Scientist: The target is a bacterial polymerase beta nucleotidyltransferase domain-containing protein: MITKNEKEIILRCAQEYNVSSIYLFGSSSEEKIEANDIDIGVKGIEPKSFFKFYAELVKKLPKPVDLVDLSKKSLFNKLIEETGVRIYG

The starting antibody Fv, with heavy (HC) and light (LC) chains each numbered sequentially, is: VH: EVKLLESGGGLVQPGGSQKLSCAASGFKFKFYYMSWVRQAPGKGLEWIGEIDQTSSEINYTPSLKDKFIISRDNAKNTLYLQMSKVRSEDTALYYCAREYFMKLDYWGQGTTLTVSS VL: DIVMTQAAFSNPVTLGTSASISCRSSKSIDNDDGNNDLYWYLQKPGQSPQLLIYQISKRASGVPDRFSSSGSGTDFTLRISRVEAEDVGVYYCAQQTDSSATFGGGTKLEIK

Computed backbone of the complex, before any changes:
Amino acid sequence: MITKNEKEIILRCAQEYNVSSIYLFGSSSEEKIEANDIDIGVKGIEPKSFFKFYAELVKKLPKPVDLVDLSKKSLFNKLIEETGVRIYG
Amino acid sequence: EVKLLESGGGLVQPGGSQKLSCAASGFKFKFYYMSWVRQAPGKGLEWIGEIDQTSSEINYTPSLKDKFIISRDNAKNTLYLQMSKVRSEDTALYYCAREYFMKLDYWGQGTTLTVSS
Amino acid sequence: DIVMTQAAFSNPVTLGTSASISCRSSKSIDNDDGNNDLYWYLQKPGQSPQLLIYQISKRASGVPDRFSSSGSGTDFTLRISRVEAEDVGVYYCAQQTDSSATFGGGTKLEIK
């Protein structure tokens, strides 16, 4: 599970980039496990902004970041939306 | 300009219930934790609790946990405090506050609840 | 749980001199990762509280540099240099974690 401070960083970046939804998955969504990576699914971000958003998250967060664009159709992305923890949207 | 306006206070009888509201404007309400804090007459500040952006995490001062229910309606930009089984010691000025990185950076003017004997 | 202790009144001060307000916590406050932090709030007469200090020593936006705060462990001090009439009010220290917050009882600043 990510810390409250890490969550606030993600949400402020999400506000800045006007995204629709943010999901946590993997160990970042597990309450009883300290997360080694920060695994984030984003929905409703402009394609040209995706890598800027990713770069900002990497810059500000203290752990490695995985960012997945949920607008693309895939079985993996569908699983994130169904089982991930929605922290915004 | 960030504005928070509490309402729903007034006079209630002991054992009764009351629901307070906090109307938010001037910021994107759904991006922020929100908090309730109260102040009994002539006394200090007492933190009641907080609620996250999606109502998935709600924390309370332990002694108040079973008396108060915090909720929010992001479509209406409104924070709520539901109180049950009120007693004279619940007489207070009730503030809502915006929480940003664990700082209570904007506060409303408060609404007064008075529990009559 | 955490108890934050403050004296109810400061020693009265003359305008233009310095004041100190103490806060003691029942458990050590350690701001290593931002999850356990010390704050100061001011409530002026008839007004809502306002944030002065966060992370033990950082001033909130718009707070004059004559306000400073220091401390570690369980002992913390807010200092006000060159006290002005507008500084009258009750000063609260507060501690917050990921899941809770606690205010001190407040210290009233009095001017001679």

Colleague: All structures and binding outcomes here are computed predictions, with nothing measured.

Scientist: How does HC T54→I + HC Y100→E affect recognition of the target?

Colleague: Predicted recognition improves, and this becomes the parent sequence. In CDR-H2, isoleucine keeps threonine's packing against target I87 and Y88 and adds R86, plausibly because it offers that strand more nonpolar surface. In CDR-H3, tyrosine rests on target R12, whereas glutamate only grazes E8 and R12. Either change could account for the gain.

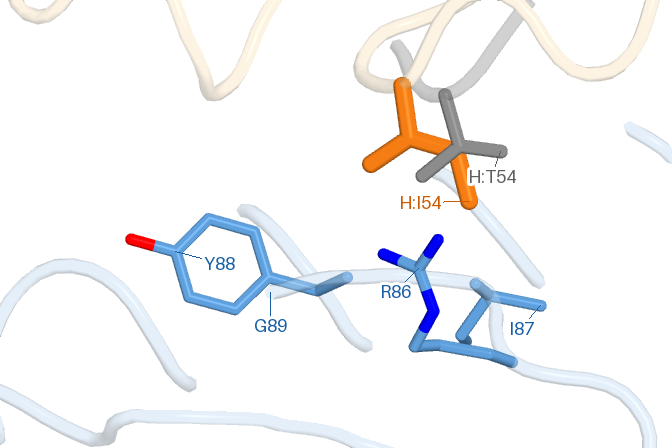
HC T54→I beside target R86, I87, Y88 and G89, with the old side chain gray, the new one orange and target residues blue. In every panel, a dashed line is a polar contact in that particular model; only those that persist from model to model count as bonds in the text.

Scientist: How does LC N31→A compare with the parent sequence?

Colleague: It probably matches it, so the parent stays. Neither side chain makes a lasting target contact from this CDR-L1 position.

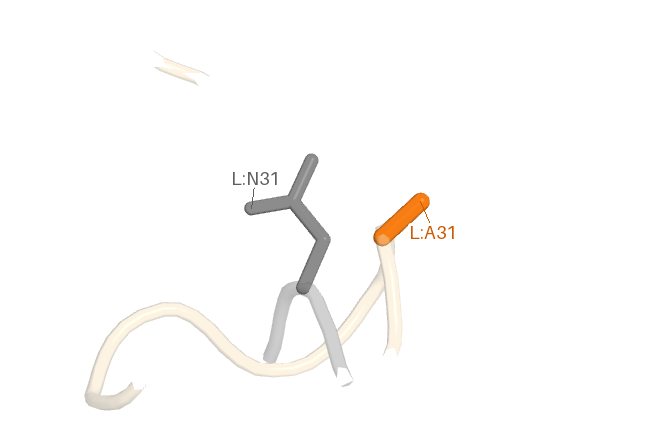
LC N31→A, with the old binder laid onto the new pose and no target residue close enough to draw.

Scientist: What is the expected outcome of HC S56→T?

Colleague: Binding is likely comparable, and the change is not kept. Both serine and threonine lack steady contact here in CDR-H2, so the extra methyl group seems to add nothing.

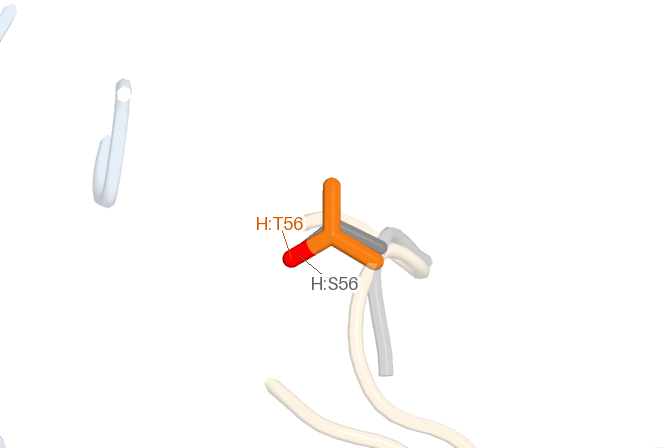
HC S56→T, with no target residue near enough to show.

Scientist: Is HC F31→L + HC S56→T tolerated without loss of affinity?

Colleague: Yes, predicted affinity is about unchanged, and the parent stays. In CDR-H1, phenylalanine lies against target L11, A14, Q15 and Y88, while the smaller leucine retains only Q15. HC T56 just brushes target R86. The contacts do not explain why losing that packing costs so little.

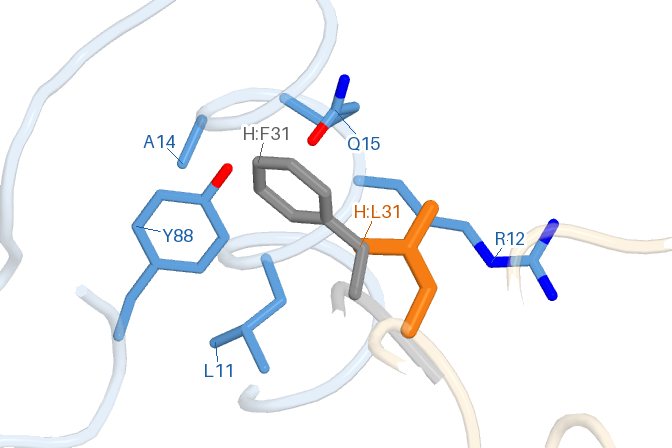
HC F31→L with target L11, R12, A14, Q15 and Y88.

Scientist: How does HC Y32→E + HC E99→Q compare in affinity?

Colleague: It is predicted to fall short and is dropped. At HC 32, tyrosine's packing against target R12 gives way to a salt bridge, but the new acid sits near target E8. At HC 99, a salt bridge to target K4 becomes a hydrogen bond, though a like-charge pairing with E8 disappears. The new repulsion or the lost salt bridge could be responsible.

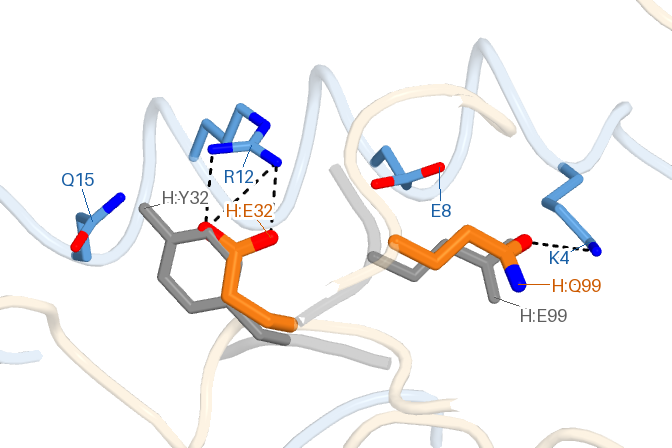
HC Y32→E + HC E99→Q with target K4, E8, R12 and Q15.

Scientist: Does HC K28→H + HC F31→L + HC E50→Y + HC I54→Y make the binder stick better?

Colleague: No, modelled binding worsens, so the parent stays. HC E50 forms a salt bridge with target K4, which the uncharged tyrosine hardly reaches. HC Y54 gains a hydrogen bond to the backbone of target G89 but gives up R86. HC H28 loses lysine's hydrogen bond to the backbone of target Q15, and HC L31 loses target A14. The missing salt bridge is a plausible cause, but it is not isolated.

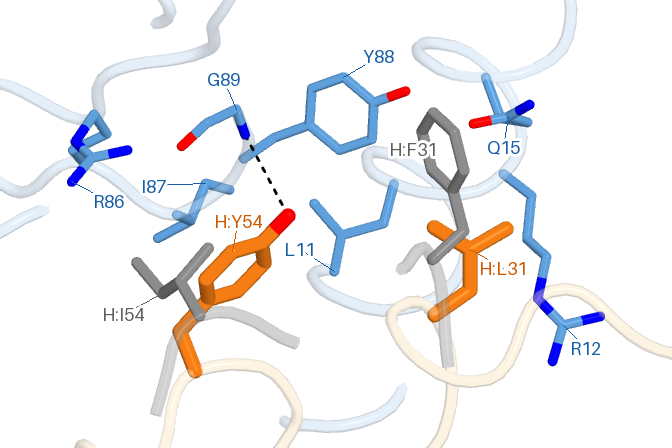
HC F31→L + HC I54→Y with target L11, R12, Q15 and R86 through G89.

Scientist: What does HC I54→F + LC N35→Q do to recognition?

Colleague: Predicted recognition suffers, and neither change is kept. Phenylalanine, like tyrosine, meets target I87 and Y88 but misses R86, and HC K30 loses its hold on target Y88. LC 35 goes from skimming target T3 and K4 to resting on T3. An aromatic ring may fit the strand less well than isoleucine.

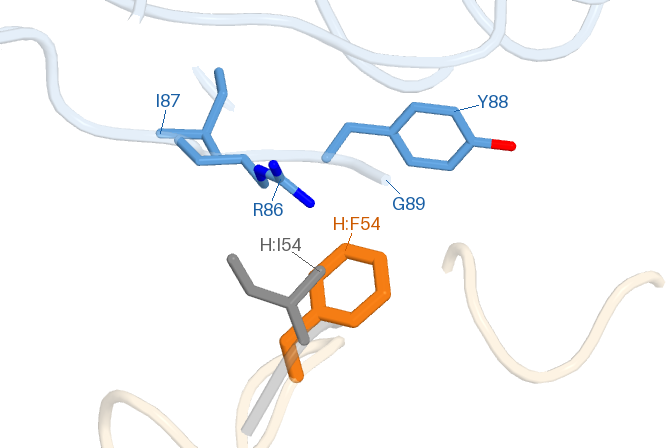
HC I54→F with target R86, I87, Y88 and G89.

Scientist: How does HC F31→L + HC S56→T + LC G34→P + LC D98→N fare against the parent sequence?

Colleague: It probably outperforms it, and all four changes carry forward. In CDR-L3, LC N98 settles against target K4, which aspartate only grazes. HC L31 packs against target L11, R12 and Q15, giving up A14 and Y88. HC 56 and LC 34 have no steady contact before or after, though proline may stiffen CDR-L1. The HC pair alone is neutral in round four, which points to the LC changes, alone or together with that pair.

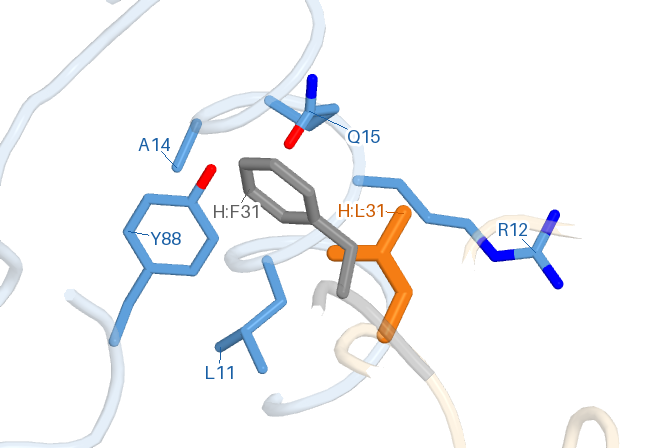
HC F31→L beside target L11, R12, A14, Q15 and Y88.

Scientist: What should I expect from HC K28→I?

Colleague: Binding is likely improved, giving a new parent sequence. Lysine in CDR-H1 leans on target Q15, while isoleucine scarcely meets it, and HC Y32 stops packing against target R12. The gain belongs to this change, but the contacts do not explain it.

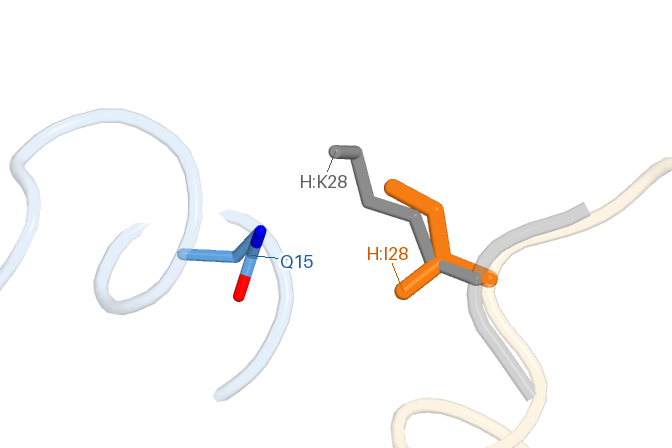
HC K28→I with target Q15.

Scientist: Does affinity hold with HC Y32→K + HC I54→M + HC F101→T + LC P34→A?

Colleague: No, predicted affinity falls sharply, and the set is discarded. HC F101 in CDR-H3 spreads across target N5, E8, I9 and R12, whereas the small threonine keeps only a backbone hydrogen bond to E8. HC K32 pairs with target E8 but replaces a hydrogen bond to R12 with a like charge nearby. HC M54 trades target R86 for G89, and LC A34 loses a faint touch on target T3. Stripping the ring from the helix plausibly contributes.

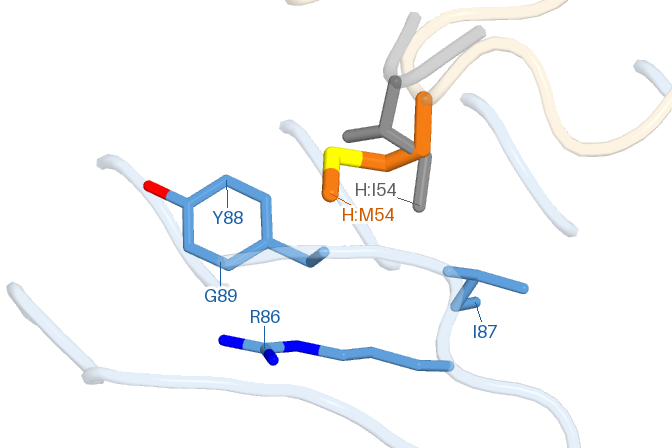
HC I54→M with target R86, I87, Y88 and G89.

Scientist: How is recognition affected by HC Y32→F + HC F101→H + LC Q96→Y + LC T97→L?

Colleague: It is predicted to suffer greatly, so the parent stays. The changes remove the hydroxyl from HC Y32, a hydrogen-bond partner of target R12, make HC 101 more polar, and enlarge two LC residues bordering target K4. No reliable bound arrangement emerges, so the new contacts and the cause are uncertain.

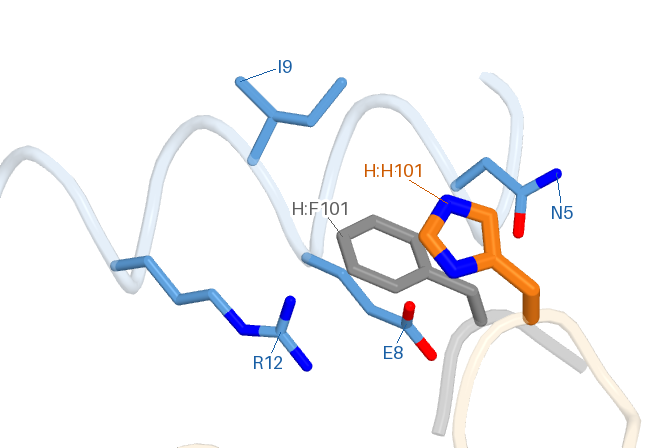
HC F101→H with target N5, E8, I9 and R12.

Scientist: How does HC E57→T compare with the parent sequence?

Colleague: It probably performs alike and is not adopted. This CDR-H2 glutamate's salt bridge to target K7 dwindles to a slight touch. HC D52 also pairs with that lysine, which may make the second acid dispensable.

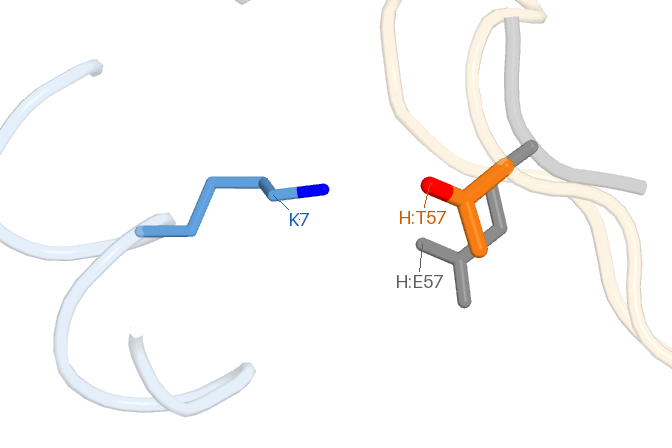
HC E57→T with target K7.

Scientist: What is expected for HC K30→A + HC D52→G + HC E100→D + LC P34→E?

Colleague: Binding is likely much impaired, and none is kept. HC 30 loses its hydrogen bond to target Q15, and HC 52 its salt bridge to target K7. The shorter acid at HC 100 still pairs with target R12 but sits close to E8. LC 34 exchanges a light touch on target T3 for a backbone hydrogen bond to N5. Lost polar contacts and added repulsion may both matter.

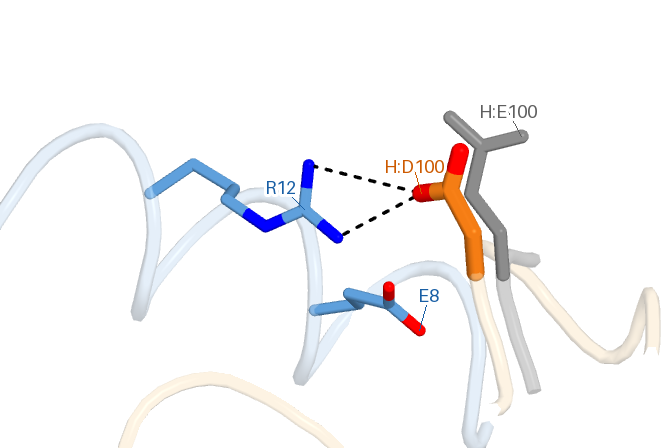
HC E100→D with target E8 and R12.

Scientist: Is HC I54→M + HC F101→L tolerated?

Colleague: No, computed affinity drops, and the parent stays. Methionine loses target R86, while leucine keeps target N5 and E8 but loses I9 and R12. Both replacements are hydrophobic, suggesting that shape matters at one or both sites.

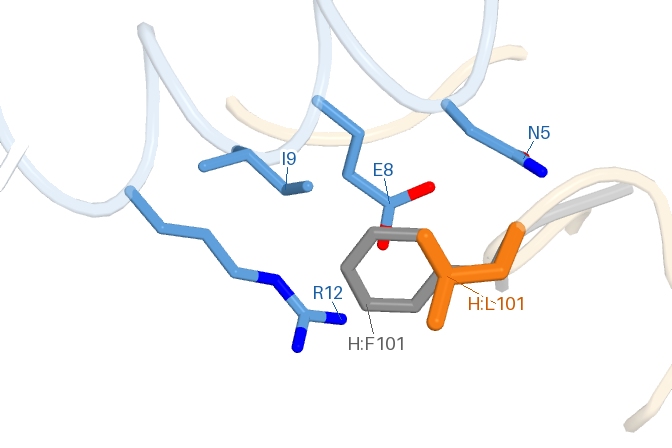
HC F101→L with target N5, E8, I9 and R12.

Scientist: Does LC Q96→A + LC T97→D make it stick better?

Colleague: No, predicted binding stays roughly level, so the pair is left out. Both original residues merely skim target K4; alanine loses that touch, and aspartate forms no salt bridge. Hydrogen bonds gained from CDR-L1 to target N5 may offset those lost from CDR-H1 to target R12 and Q15.

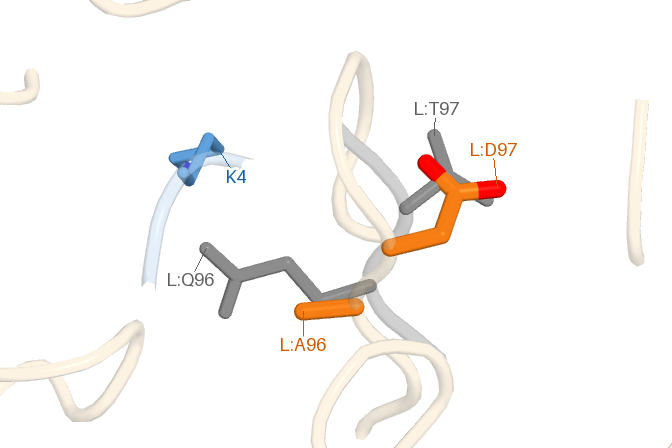
LC Q96→A + LC T97→D with target K4.

Scientist: Which design is best overall?

Colleague: The one from round nine, carrying HC K28→I + HC F31→L + HC T54→I + HC S56→T + HC Y100→E + LC G34→P + LC D98→N. It is predicted to bind far better than the start, with moderate confidence in its interface: VH: EVKLLESGGGLVQPGGSQKLSCAASGFIFKLYYMSWVRQAPGKGLEWIGEIDQISTEINYTPSLKDKFIISRDNAKNTLYLQMSKVRSEDTALYYCAREEFMKLDYWGQGTTLTVSS VL: DIVMTQAAFSNPVTLGTSASISCRSSKSIDNDDPNNDLYWYLQKPGQSPQLLIYQISKRASGVPDRFSSSGSGTDFTLRISRVEAEDVGVYYCAQQTNSSATFGGGTKLEIK

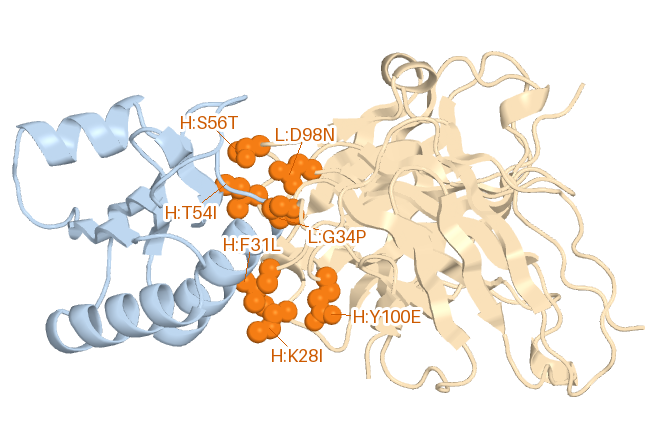
The final complex, with the target pale blue, the binder pale orange and side chains that differ from the start as orange spheres.

Scientist: What does this target want from a binder?

Colleague: The predictions favor acids facing the helix's positive charges: HC E50 and E99 at target K4, HC D52 at target K7, and HC E100 at target R12. Around them, HC Y32 and K30 hydrogen-bond to target R12 and Q15 respectively, while HC Y33, HC M102 and a neutral LC N98 pack around target K4.

They also favor hydrophobic groups of particular shapes: phenylalanine at HC 101 across the helix, and isoleucine at HC 54 along target R86 to Y88. HC 31 accepts leucine or phenylalanine, and HC 28 does better with isoleucine than lysine.

They disfavor shrinking HC 101, putting aromatics or methionine at HC 54, removing the acids at HC 50, 52 or 99, and placing either charge at HC 32, near both target E8 and R12. Those cautions all come from combined changes, so each remains an inference.